Target, a RimJ/RimL family protein N-acetyltransferase from Solirubrobacter (possibly one domain of the full protein): MPSLPIPEGLAREDVVLRRLRTRDAGPFAAAFREDPTLGVLIGADEDPTENGVRRFIARQPGLRARGEFLGLAVTDTSRRPFLGHVMLHTIAWRHKRAEVGYWLVPAARGHRVGHTAVSLLVDWAFATLELDRIEITTTPDNAPARALAHSLGFEQEGVMVSRNLERGRRVDVVLLARLRK

Starting antibody Fv: VH: EVQLQESGPSLVKPSQTLSLTCSVTGDSTEFDLYSWIRKFPGNKLEYMGYIRGNGTIRYHPSLKSRISITRDTSKNQYYLQLNSVTTEDTATYYCARNFLEYWGQGTSVTVSS VL: DIVLTQSPATLSVTPGDSVSLSCRASQSVYKMLHWYQQKSHESPRLLIKYASTLESGIPSRFSGSGSGTDFTLSINSVETEDFGMYFCQQDLQYPLTFGGGTKLEIK

Co-folded model of the target and the binder:
Amino acid sequence: MPSLPIPEGLAREDVVLRRLRTRDAGPFAAAFREDPTLGVLIGADEDPTENGVRRFIARQPGLRARGEFLGLAVTDTSRRPFLGHVMLHTIAWRHKRAEVGYWLVPAARGHRVGHTAVSLLVDWAFATLELDRIEITTTPDNAPARALAHSLGFEQEGVMVSRNLERGRRVDVVLLARLRK
Amino acid sequence: EVQLQESGPSLVKPSQTLSLTCSVTGDSTEFDLYSWIRKFPGNKLEYMGYIRGNGTIRYHPSLKSRISITRDTSKNQYYLQLNSVTTEDTATYYCARNFLEYWGQGTSVTVSS
Amino acid sequence: DIVLTQSPATLSVTPGDSVSLSCRASQSVYKMLHWYQQKSHESPRLLIKYASTLESGIPSRFSGSGSGTDFTLSINSVETEDFGMYFCQQDLQYPLTFGGGTKLEIK
């Protein structure tokens, strides 16, 4: 299992990706309180607590060393605010395939921040990790995520019926993919 | 500001190839998606297929044997070819961008002897 | 292919009336259903995306509702500029398909 490096210098326009920091735990957890639909949209089993996020952040070096997960904070050129989270997950190294996910705090939505953040990570992952296929999965109700994926060249391949168990319910999942050129 | 304009012949004879051009002005990325849609007499709309700036294509299955969608990125132009036309291909042809939020003005094509 | 059935085929109304147009899908399209207006000699114009989200610049008298297989476009107090064709369209899967349209005409 290859290790995952922390990308350095991923920035475009006013959007910067940096490693998660302990100070992000508060605003991370607060986003789920501010928007009760967020946990459902991203498929979380339960909304995270601030302490839960601190533990998640503490696990990041180990997850990267094992090649299992790369999580980054979305921020601005000051690198101080937490605007959202973008991640590479469900990595199948044998198949040169991974999934990308994202979400933004409510105040950061509607300003191309998500588009730029996902674009930065996807382009880096293709170039640096030499992946052949990157996927986005989302619920059918997450229109912003579908629109973002299409705008980044992802092609919808179908709806996977009853794919996940989330909060005690079976849910359908839209599969979108982009291939390395 | 994005603008699309279709051009091509207004009359084509049966069994010939219909060739249309979609000219695009405004900023484009390699991922922008350009669709061809036609409206038949009687107001039926049919999605024909698309091409992205990077060349990725998808065709309506019923047209797959007759349709070709191509591009010239240096001219920002996207082309529709429909082979072996019949009178049933008489329609107004549109190009549209991405989520079909921008449409060209349309071009009327009659297939007749 | 996902078939979209619009009803009625024609609505004849007086300006000021409120109307509802129906679109029924042959299978669930979740909320991946959009509404377009097309006036004579014009290109289609997007009105409503994702069943209920009003496109920027569209008057608030237009609204959309529904999910799954049954969808409604509502026009509150029809204005003279609203007469024309209305189409629903799904983008759950390719090929993208349109409904047969509803003609809104002056009584």

Residues are numbered sequentially along each chain. Binder residues carry a VH or VL prefix, and residues without one belong to the target. All structures and binding effects described here come from computation, and none has been measured.

The site centers on a target helix bearing Ala143, Arg146, Ala147 and His150, the strand that follows it with Glu155, Gln156 and Val159, and loop residues including Pro140 and Asp172. In the starting design, VH covers the end of the helix and the start of the strand, while VL reaches from Pro140 and Arg146 across to Val159 and Asp172. The starting design is the initial running best.

## Variant 1: VL Y30D

VL Y30D, in CDR-L1, is predicted to bind far worse than the running best. VL Tyr30 rests against Pro140, Val159 and Asp172 and forms a hydrogen bond with Asp172. With aspartate, the complex cannot be placed reliably, so the new contacts are unknown. A short, negative side chain probably suits neither the nonpolar surface nor the neighboring carboxylate.

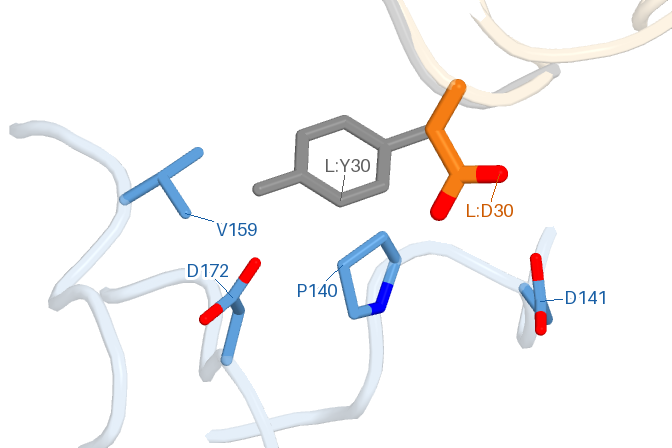
VL Y30D laid onto the earlier design's pose near Pro140, Asp141, Val159 and Asp172, with the old side chain gray, the new one orange and target residues blue. These views use one predicted model apiece and draw its polar contacts as dashes; the discussion ignores those that don't recur across predictions.

## Variant 2: VL L92I

The CDR-L3 edit VL L92I is expected to give a stronger binder. Both leucine and isoleucine lie against Val159 and make a backbone hydrogen bond to Gln156, so the contacts alone do not explain the gain. Isoleucine branches closer to the backbone, which may fit the surface better or steady the loop. This variant becomes the running best.

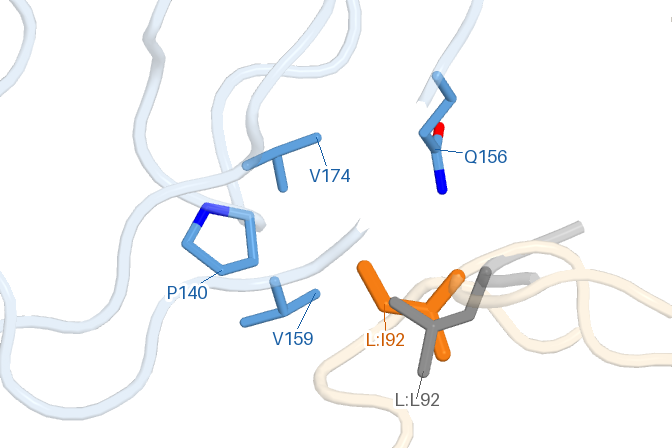
VL L92I with Pro140, Gln156, Val159 and Val174.

## Variant 3: VL Y30L

The calculation strongly disfavors VL Y30L. Leucine still touches Pro140, Val159 and Asp172, but it cannot make the tyrosine's hydrogen bond to Asp172. New contacts appear elsewhere: VH Asn98 meets His150, VH Phe99 meets Arg146, and VL Tyr50 hydrogen-bonds to Arg146. These do not compensate, which suggests that nonpolar contact alone is insufficient at VL position 30.

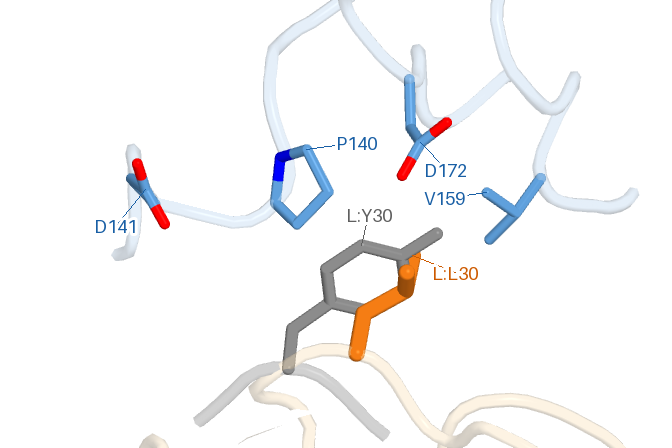
VL Y30L beside Pro140, Asp141, Val159 and Asp172.

## Variant 4: VL M32L

VL M32L, in CDR-L1, leaves predicted binding about the same. VL Met32 touches both Pro140 and Arg146, whereas leucine reaches only Arg146. The backbone hydrogen bond from VL Asp91 to Arg146 also disappears. It is unclear why these losses cost so little, and methionine stays in the running best.

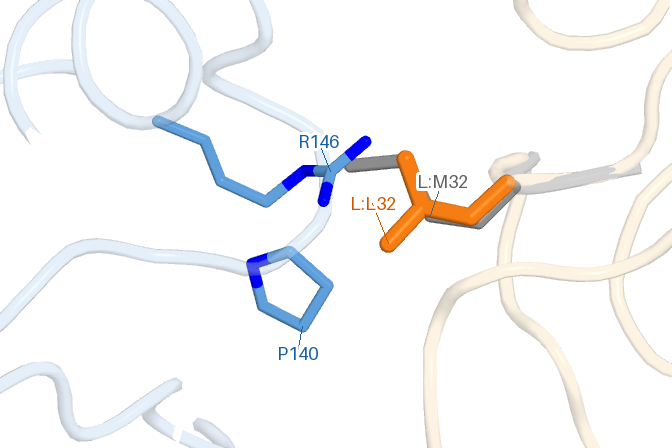
VL M32L with Pro140 and Arg146.

## Variant 5: VL Q93T

The calculation is essentially indifferent to VL Q93T. In this CDR-L3 position, glutamine and threonine each only graze Gln156. A side chain so marginal to the interface probably has little to lose from an exchange between neutral polar residues. The edit is not carried forward.

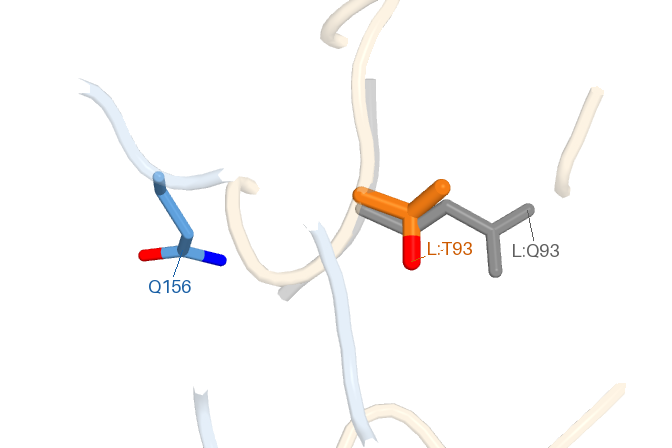
VL Q93T next to Gln156.

## Variant 6: VH R52A

VH R52A, in CDR-H2, is predicted to impair binding. In the running best, VH Arg52 hydrogen-bonds to the backbone of His150 and Phe154 and to the His150 side chain. It also lies along Gly153 and Glu155 and forms a salt bridge with Glu155. Alanine touches only Ser151, and the binder adopts a different pose. The arginine likely helps set the orientation by tying the end of the helix to the adjoining strand.

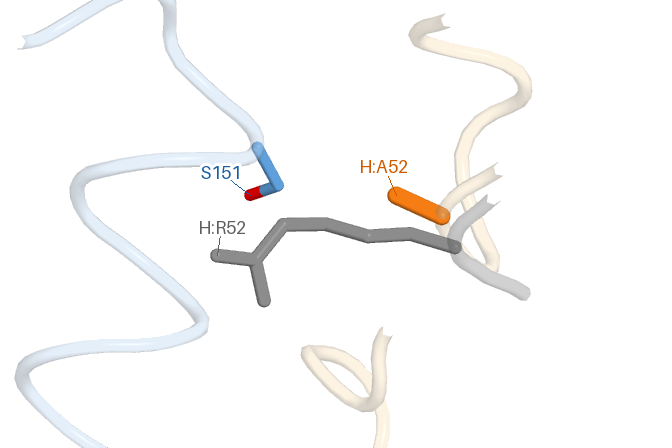
VH R52A near Ser151, with the old binder laid onto the new pose.

## Variant 7: VL D91E

With VL D91E, in CDR-L3, the Fv is expected to be a weaker binder. VL Asp91 holds Arg146 through a backbone hydrogen bond and a salt bridge. Glutamate keeps the hydrogen bond but loses the salt bridge despite having the same charge. Its extra methylene probably carries the carboxylate out of position.

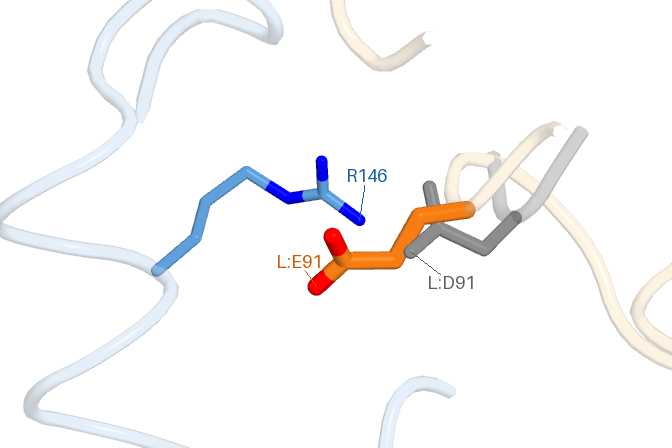
VL D91E with Arg146.

## Variant 8: VH F99L

VH F99L is predicted to bind worse. VH Phe99, in CDR-H3, sits against Ala147 and His150 on the helix, while leucine makes no lasting contact with the target. Alanine's small side chain leaves room for a broad ring to approach, and leucine seems to lack the reach and flat face needed to use that space.

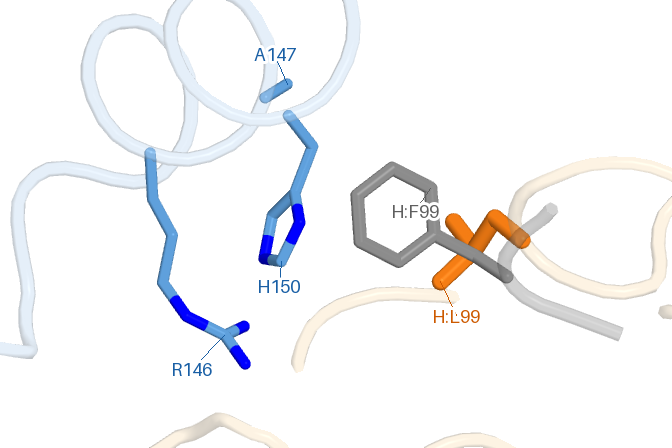
VH F99L beside Arg146, Ala147 and His150.

## Variant 9: VH R52K

VH R52K is predicted to impair binding severely. No dependable pose emerges, so it is uncertain whether any of the arginine's contacts with His150, Gly153, Phe154 and Glu155 survive. Lysine retains the charge, but its single amino group probably cannot span the backbone and the carboxylate as a guanidinium group does. The contacts do not explain why it fares worse than alanine.

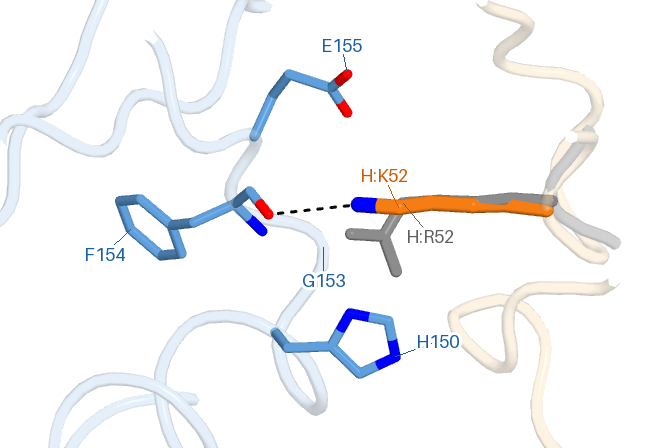
VH R52K with His150, Gly153, Phe154 and Glu155.

## Variant 10: VH Y50K

A much weaker binder is expected from VH Y50K, in CDR-H2. VH Tyr50 hydrogen-bonds to Glu155. Lysine could in principle pair with that acid, but the modelled complex is too uncertain to assign contacts. The rigid ring may matter for positioning the hydrogen bond, and a positive charge close to VH Arg52 may be unwelcome.

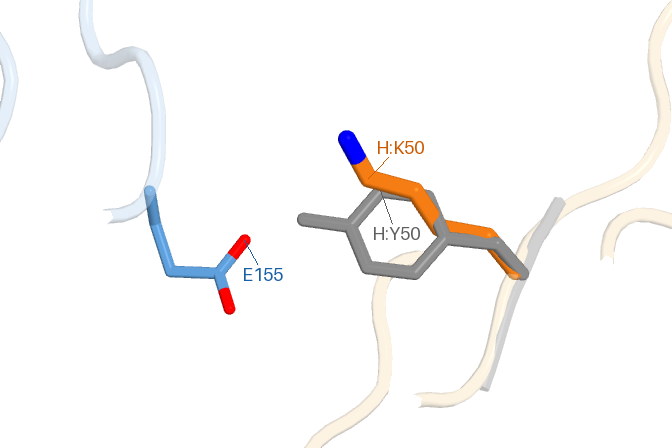
VH Y50K laid onto the earlier design's pose, near Glu155.

## Variant 11: VH Y50R

VH Y50R is disfavored by the calculation, though less heavily than lysine at this position. Arginine replaces the tyrosine's hydrogen bond with a salt bridge to Glu155, so the charge pair does form. Since Glu155 already pairs with VH Arg52 in the running best, another cation may add too little to offset losing the ring.

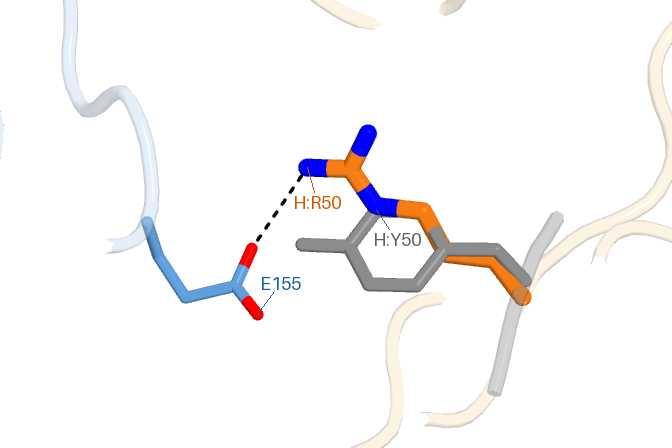
VH Y50R with Glu155.

## Variant 12: VL M32V

VL M32V is predicted to improve binding. Valine keeps the methionine's contact with Pro140 and gives up the one with Arg146, the reverse of what leucine does. Its neighbors also engage: VL Lys31 now lies against Asp141 with a backbone hydrogen bond to it, and VL Tyr50 hydrogen-bonds to Arg146. The shorter side chain may let CDR-L1 settle closer to the target loop while leaving Arg146 room for a polar partner. This variant, which also carries VL L92I, becomes the running best.

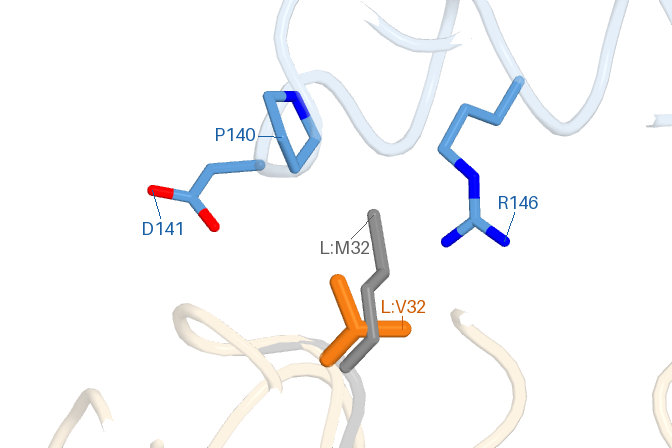
VL M32V with Pro140, Asp141 and Arg146.

## Variant 13: VH R52H

VH R52H is expected to be a far weaker binder. Histidine still touches Gly153 and hydrogen-bonds to the backbone of His150, Ser151 and Gly153, but the arginine's bond to Phe154 and its salt bridge with Glu155 are gone. VH Tyr50 also loses its hydrogen bond to Glu155, and VH Phe31 leaves Gly153 and touches His115. VH Arg58 picks up a salt bridge with Glu155 without rescuing the variant. Together with alanine and lysine, this suggests that the position needs arginine's combination of length, charge and hydrogen-bond geometry.

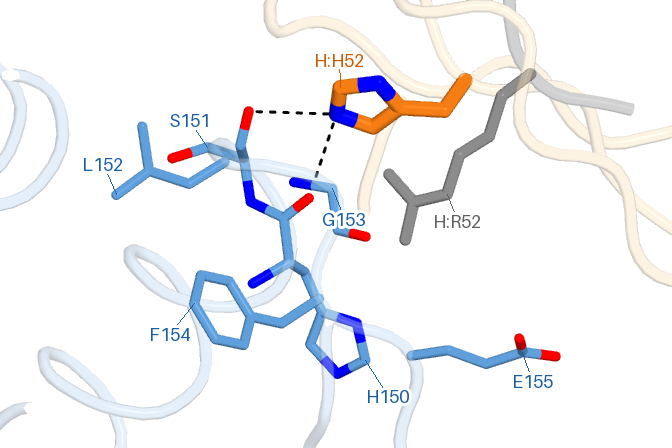
VH R52H with His150, Ser151, Leu152, Gly153, Phe154 and Glu155.

## Variant 14: VL Y30F

VL Y30F is predicted to bind much worse. Phenylalanine preserves the contacts with Pro140, Val159 and Asp172, but lacks the hydroxyl and therefore the hydrogen bond to Asp172. Because nothing else in the side chain changes, this is the clearest sign that the hydroxyl matters, and it fits the leucine and aspartate results.

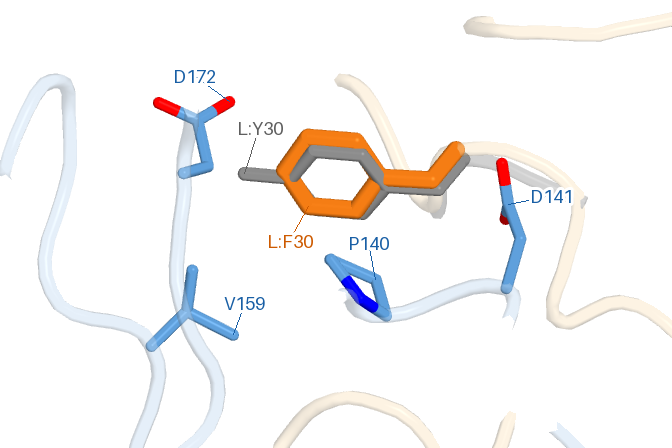
VL Y30F beside Pro140, Asp141, Val159 and Asp172.

## The resulting design

The best design overall is variant 12, carrying VL M32V/L92I: VH: EVQLQESGPSLVKPSQTLSLTCSVTGDSTEFDLYSWIRKFPGNKLEYMGYIRGNGTIRYHPSLKSRISITRDTSKNQYYLQLNSVTTEDTATYYCARNFLEYWGQGTSVTVSS VL: DIVLTQSPATLSVTPGDSVSLSCRASQSVYKVLHWYQQKSHESPRLLIKYASTLESGIPSRFSGSGSGTDFTLSINSVETEDFGMYFCQQDIQYPLTFGGGTKLEIK

It is predicted to bind far better than the starting design, and its interface is modelled with confidence.

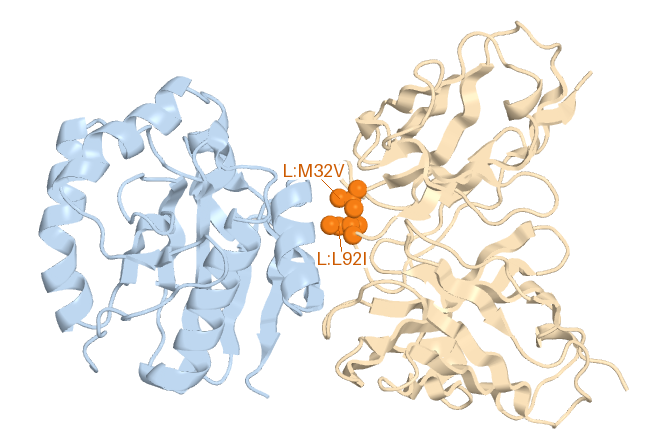
The whole final complex, with the target pale blue, the binder pale orange and the side chains that differ from the start as orange spheres.

## What the target wants

The predictions favor precisely placed polar partners: VL Tyr30 for Asp172, VL Asp91 for Arg146, VH Tyr50 for Glu155, and VH Arg52 for both Glu155 and the backbone at the end of the helix. Over Ala147 and His150, they favor the aromatic ring of VH Phe99.

The predicted gains come from beta-branched hydrophobic residues near Pro140 and Val159, namely valine at VL position 32 and isoleucine at VL position 92. VL position 93 is peripheral and tolerates threonine.

The calculations argue against removing the hydroxyl of VL Tyr30, lengthening VL Asp91, reducing VH Phe99 to leucine, or putting a positive charge at VH position 50. They also disfavor every replacement tried for VH Arg52. At these positions, even a substitute that keeps the charge or the ring can carry a substantial predicted cost.